Q: The target is a short-chain dehydrogenase/reductase: LIRAVIPLLRQQGGGRIAQVSSEGGQVAYPNFSLYHASKWGIEGFVEAVRQEVASFGIDFLLVEPGPTATNFGAGLDIAEAQDVYRDTASGEVRRAIMSGEFAIKGDAAKSVTAMIATLDQPAMPLRLALGRTAYDNIEAALERRLAELRLQKEIAYRADV
The starting design is a 63-residue minibinder: MDDLIKEIKKAKGALFISFKNKYLFVFEDDEDDDKDEIVLYETTDKKEVRELAEELFEKLLSQ

This is the structural model for those sequences.
């Protein structure tokens, strides 16, 4: 759908596309591998396309909500539990969802308010994390990924010609 | 308004777009198996924007 609207936005002189992704587009949990592949794919697609169309005045906002009151269990693929995963992180996440212990703190109406306000900012960011869970999980994951990358700089640079 | 909400719920995909002081809601029609049609709804009414954006947001969260 994004590719289809780009010519229209180019003709009108620009536009800011709100693409709904998820915190699961920047972090990942066990039991959701296909969901995360889809959301991470959208994140990478937008990062590439925004660079291609920036000269047309077209930009993107990746909206990254966590759990909300209206979408609890959305994207969950409830597969039959396997005994081999019972005592793993995968088993722990599955049990929390099934028991109703997985926290749901987002509000869809408040999320839309923040999304619209962000779209109206003069200097719009690429991403908007919605809700405490989304923000905290993304921040922690990014910090871990950056720390690990920085530890391997010397090794990485030695792979050059 | 109710008809647009029904179209959002039925759509194969949907986008929310901001440009200056107006907003665009874009939907893919799911009824033509071999040809996708794109429906555009444009509005500057902030109340309308909020209602439609909330419905679109809820739809896309379920995907």
Where do they meet?

A: The binder's first strand pairs with target R16 and A18 through backbone hydrogen bonds, and its sheet covers target L1, V5 and L8. Its second helix rests F57 against target P65, A108, S111, V112 and L130. All structures and outcomes here are predictions, and real binding may differ.

Q: Each candidate builds on the best design so far. What do Y23L, F57L and L60M do?

A: Computed binding drops sharply. On the second strand, Y23L removes a hydrogen bond to target D120. Binder L57 trades the ring's broad contacts for target V20, which position 60 touches before and after. Either loss could be responsible.

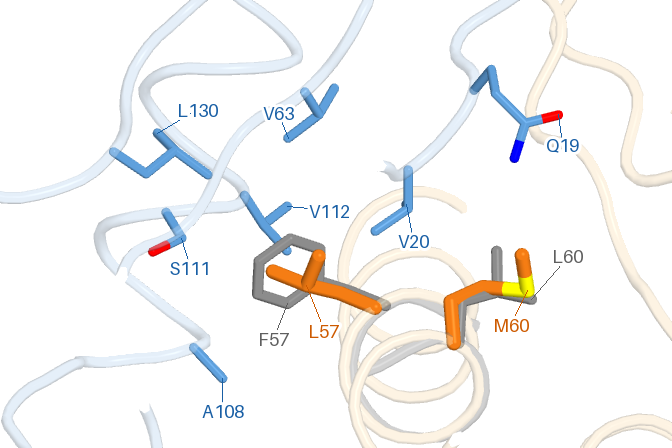
F57L and L60M appear near target V20 and V112, with old side chains gray, new ones orange and target residues blue. Each close-up shows one of several predicted models, with close polar atoms joined by dashes; some don't hold up in repeat predictions, and the text doesn't count them.

Q: What about E28S, I38E and E58L?

A: The modelled interaction holds about level, and the starting design stays. In the sheet, binder S28 nearly lets go of target L1, while E38 still touches it. On the helix, L58 keeps target A108 and adds T70.

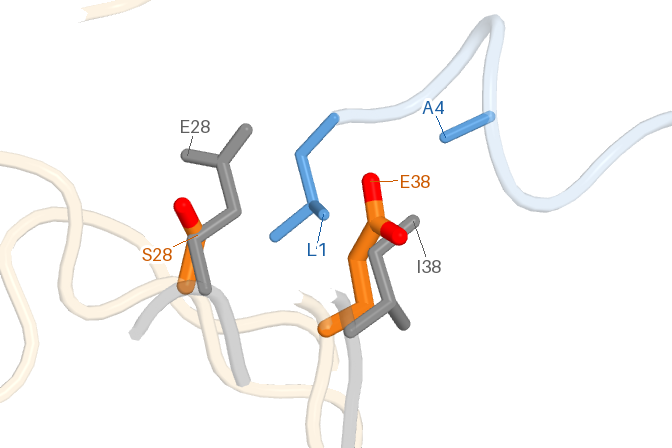
I38E and E28S are shown with target L1 and A4.

Q: And E28F with Q63I?

A: This candidate underperforms in silico. Binder F28 still meets target L1, but I38 no longer does, perhaps displaced by the ring. The binder's terminal residue also loses its faint touch on target Y35 and K39.

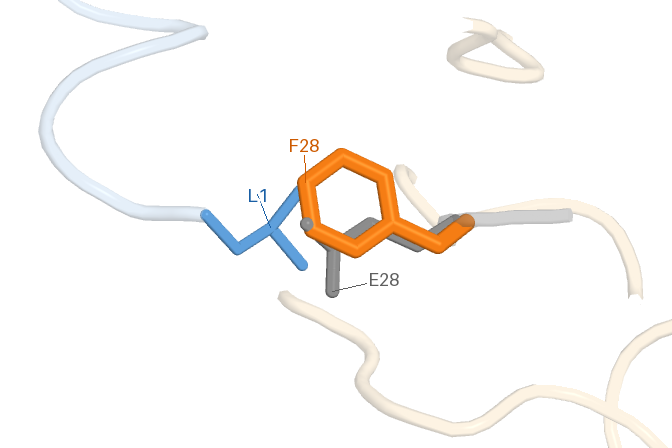
E28F is drawn beside target L1.

Q: How do E28W and A53Y fare?

A: The modelled interaction gets much weaker. Binder W28 stays on target L1, and Y53 reaches target M115 as well as V112, but contacts with target I116 and L8 disappear elsewhere. A large ring replacing the helix's small alanine may wedge the surfaces apart.

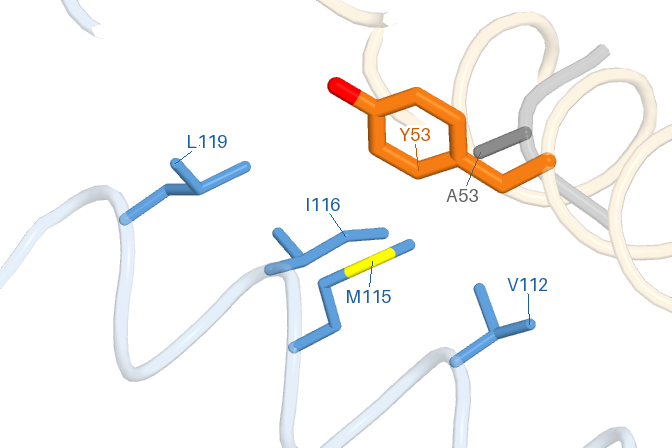
A53Y appears with target V112, M115 and I116.

Q: What happens with S18V and S62M?

A: Computed binding is essentially unchanged, so neither is kept. Binder V18 preserves the backbone bond to target R16 and the contact with L119, while M62, at the helix's end, picks up target T70. Binder Y23 loses its bond to target D120, suggesting that this bond is dispensable or compensated here.

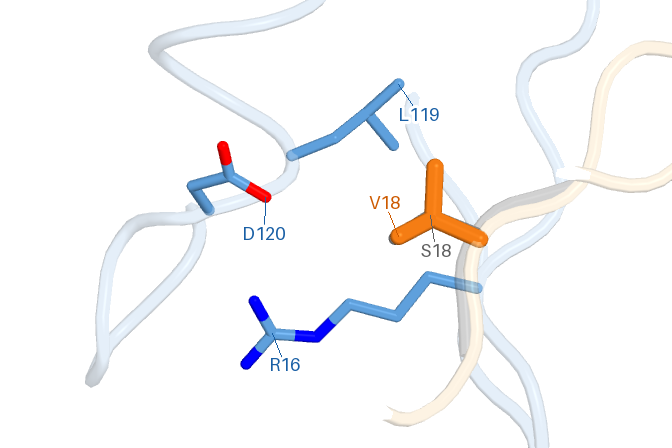
S18V is shown with target R16, L119 and D120.

Q: And F16Y with S18F?

A: Computed binding goes down. Strand pairing survives and binder F18 gains target D120, but Y16 loses target I116 and L119. Binder Y23 and L40 also lose their links to target D120 and L8, respectively. The added bulk may crowd this face of the strand.

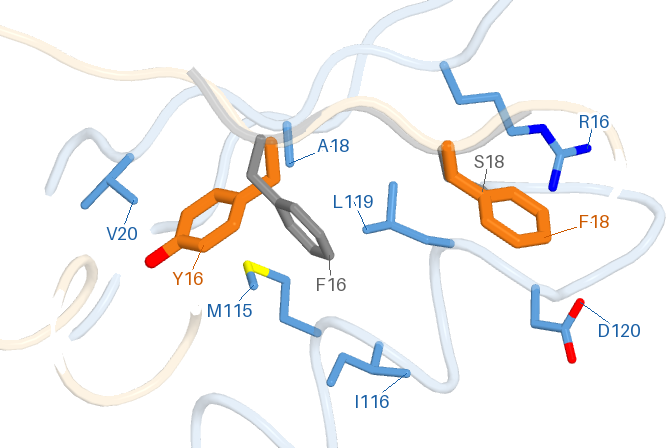
F16Y and S18F appear near target A18, M115 and L119.

Q: What comes of F19Q and L61F?

A: The pair underperforms in silico. Binder F19 lies across target Q12, G13, G14 and G15, whereas glutamine makes hydrogen bonds to Q12 and the G14 backbone. Glycines leave the backbone exposed, which may suit a flat ring better. On the helix, F61 adds target T68 and a backbone bond to N71, without rescuing the candidate.

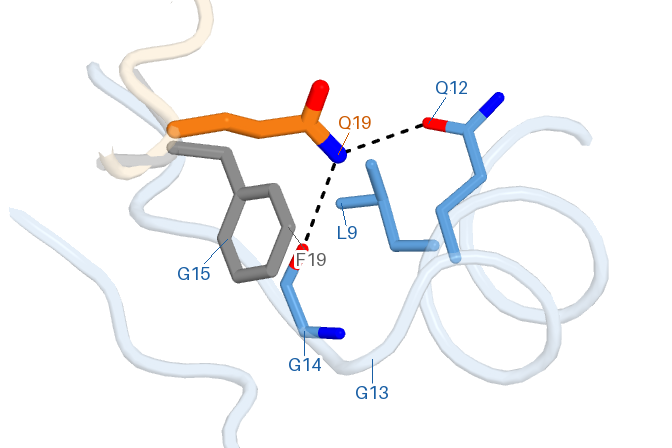
F19Q is drawn against target Q12 through G15.

Q: What about F16L and V26A?

A: This candidate outperforms the start in silico and becomes the best design so far, so both mutations carry forward. Binder L16 keeps its backbone bond to target A18 and its contact with L119, but no longer nestles against A18, M115 or I116. On the second strand, A26 only grazes target V5, where valine sat firmly. Smaller side chains may let the sheet settle, though the contacts alone don't explain the gain or single out either mutation.

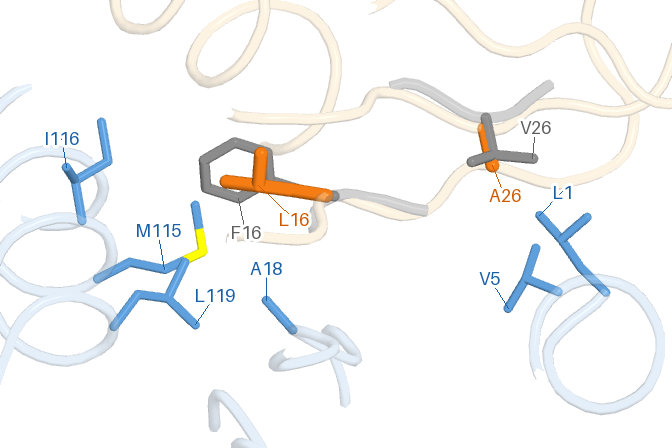
F16L and V26A appear with target V5, A18 and L119.

Q: From there, what do S18K and F57M do?

A: The modelled interaction gets weaker. Binder K18 gains a salt bridge to target D120, but M57 shifts toward target V20 and M115, leaving P65, A108 and L130. Binder K22 also loses a hydrogen bond to target Q12. These losses may outweigh the new charge pair.

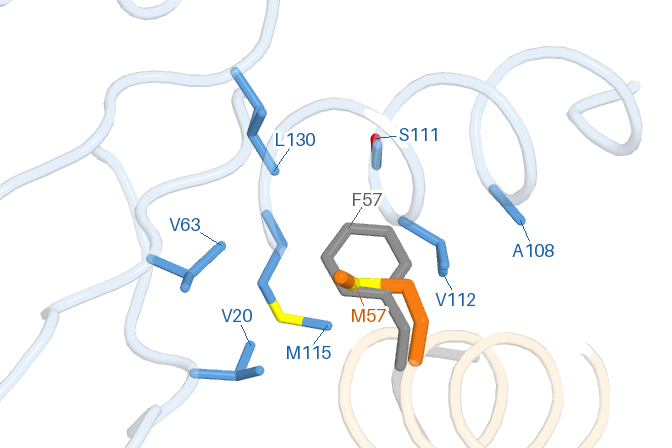
F57M is shown among target V20, S111, V112 and M115.

Q: And K9T, L15M and L56R?

A: Computed binding falls steeply, with little in the contacts to explain it. Binder position 9, on the first helix, remains off the interface, and M15 keeps target L1, I2 and I17. L56R removes only a glancing contact with target V20, though putting a charge near that nonpolar surface could be costly.

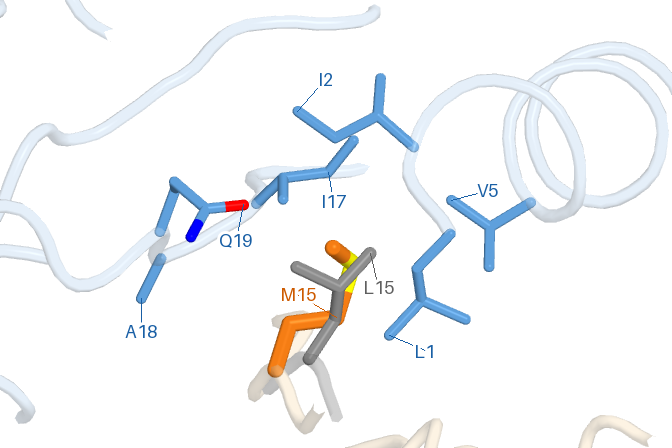
L15M appears beside target L1, I2 and I17.

Q: How do Y23G and F57V compare?

A: They underperform by a wide margin in silico. Binder G23 gives up target I116 and the bond to D120, while V57 touches target A108, V112 and M115 but misses P65, S111 and L130. Glycine also tends to destabilize strands, and valine is a poor helix former, so the fold may suffer too.

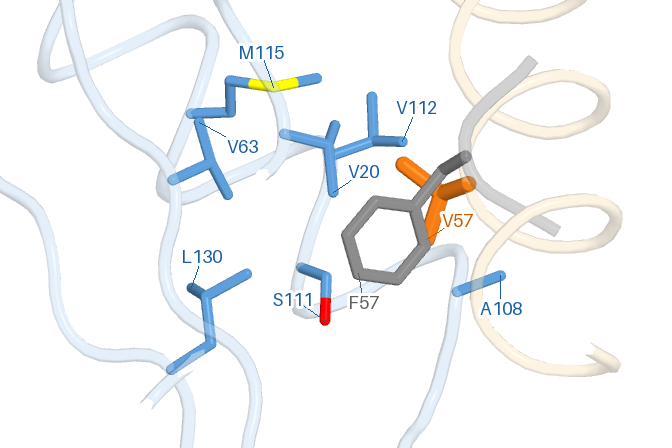
F57V is drawn with target A108, V112, M115 and L130.

Q: What about F19D, E31D and L56F?

A: The modelled interaction becomes far weaker. Binder D19 hydrogen bonds to target Q12 but leaves the glycines uncovered, a plausible cause. Binder F56 now rests on target V20, and loop position 31 has no lasting contact either way.

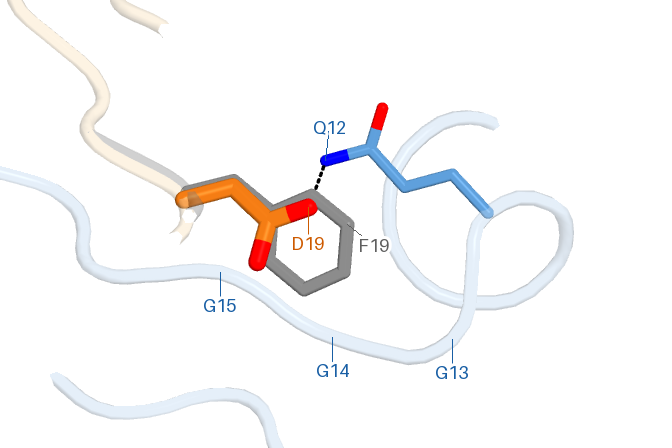
F19D is shown by target Q12 through G15.

Q: And L16K with F57L?

A: Computed binding plunges. The binder cannot be placed reliably, so its new contacts are unknown. Lysine brings a charge where leucine met target L119, and position 57 loses the ring that reached target P65 and L130. Both could disrupt nonpolar packing.

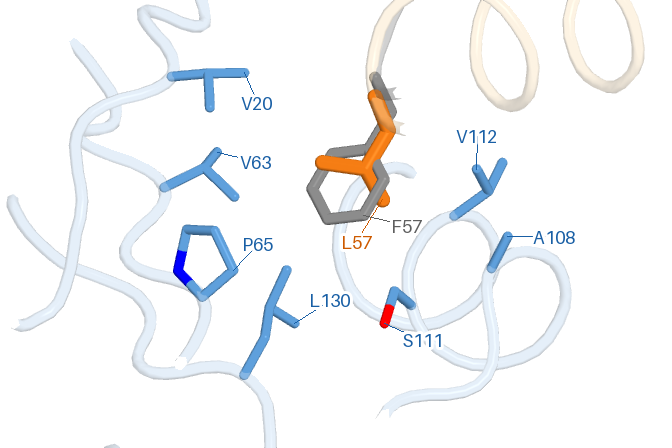
The F57L site appears with target P65, V112 and L130.

Q: What do F19L and R50N give?

A: A weaker modelled interaction. Binder L19 retains only target Q12, hinting that a nonpolar side chain alone cannot cover the glycines. On the helix, the shorter N50 loses arginine's hydrogen bonds to target T113 and the A109 backbone. Sheet contacts with target L8 and I17 go as well.

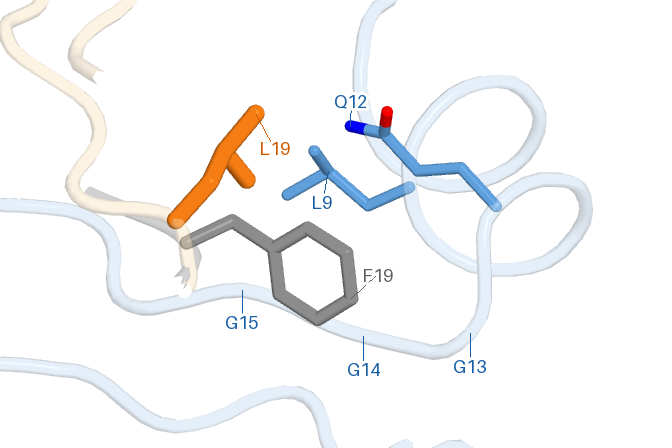
F19L is drawn near target L9 and Q12 through G15.

Q: How about L15I, S18K and A53G?

A: The candidate underperforms in silico. Binder I15 exchanges target I2 and I17 for V5, G53 only brushes target V112, and R50 loses its bond to target T113. Binder K18 again forms a salt bridge with target D120, which apparently cannot offset the other changes.

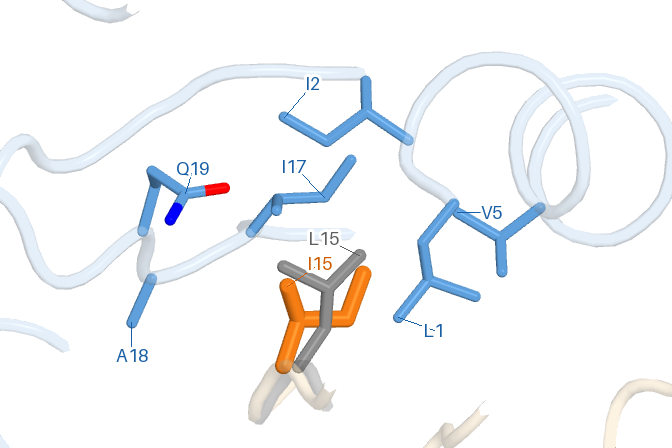
L15I appears with target L1, I2, V5 and I17.

Q: And F19L, F57M and Q63I?

A: Computed binding goes down heavily. Binder L19 merely skims the target's glycine turn, and M57 loses target P65, V112 and L130 while gaining M115. Binder position 63 is peripheral in both forms, so losing the two rings seems the likelier cause.

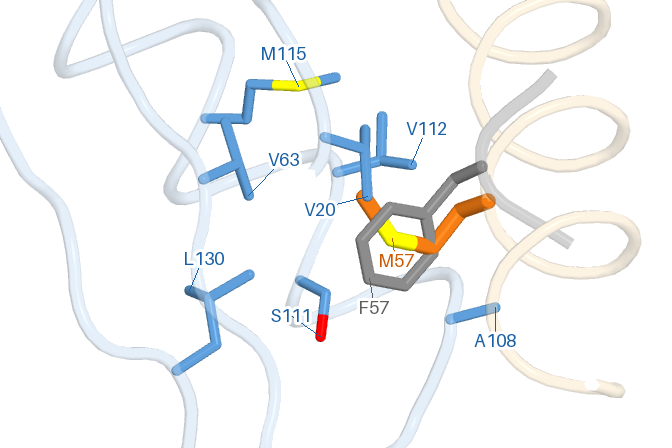
F57M is shown with target A108, S111 and M115.

Q: What happens with A26P and L56A?

A: The modelled interaction weakens greatly, and no dependable placement emerges. Both original residues touch the target only lightly, A26 at target L1 and V5, and L56 at target V20. The damage may therefore be internal: proline lacks the backbone hydrogen used in strand pairing, and alanine could leave a gap in the binder's core.

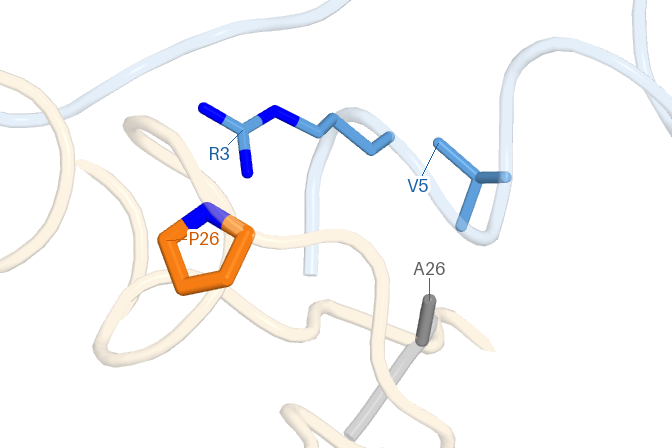
A26P is overlaid on the earlier design's pose, beside target R3 and V5.

Q: What about S18R, E28W and E54Y?

A: Computed binding goes up, and all three are kept. Binder R18 retains its backbone bond and adds contact with target L119 and a salt bridge to D120, despite the nearby positive charge of target R16. Binder W28 extends from target L1 to A4. On the helix, Y54 keeps target A109 and V112, adds A108 and hydrogen bonds to the N71 backbone. Elsewhere, binder E58 gains a bond to target T70, while bonds to target Q12 and T113 are lost. Longer side chains may help by widening the interface, but no mutation earns the credit alone, and E28W also appears in the poorly performing candidate with A53Y.

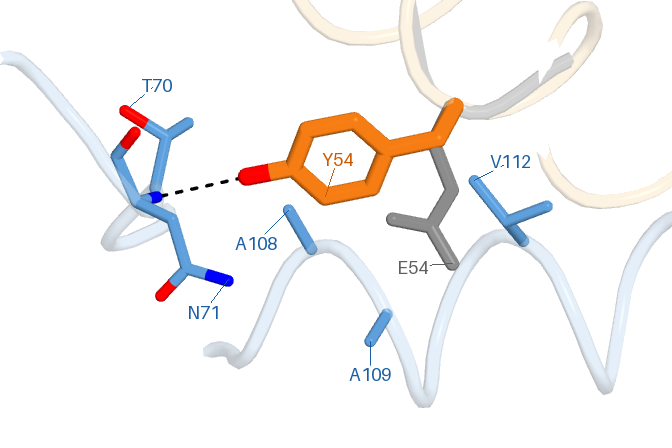
E54Y is drawn with target T70, N71, A108, A109 and V112.

Q: Which design is best overall?

A: The strongest predicted binder carries F16L, S18R, V26A, E28W and E54Y: MDDLIKEIKKAKGALLIRFKNKYLFAFWDDEDDDKDEIVLYETTDKKEVRELAYELFEKLLSQ

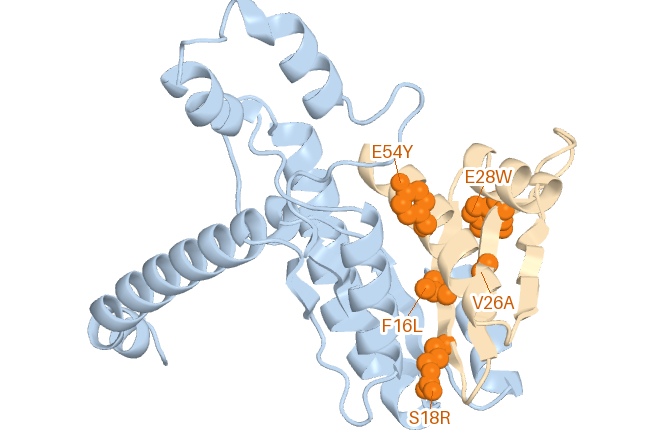
The whole complex shows the target in pale blue and the binder in pale orange, with side chains changed from the start as orange spheres.

Q: So what does this target want from a binder?

A: The predictions favor a strand paired with target R16 and A18, supported by two binder rings: F19 across the glycine turn and F57 against the largely nonpolar patch around target V112. Every candidate replacing either underperforms, although always alongside other mutations. The same holds for binder L15, Y23, A53 and L56.

They also favor leucine at binder position 16 together with alanine at 26, and the combination of R18 facing target D120, W28 over target L1 and A4, and Y54 reaching target N71. They lean against bulk at binder position 53, charge at 16 or 56, and glycine or proline in the second strand. In these models, a new hydrogen bond or salt bridge does not rescue a design that gives up F19 or F57.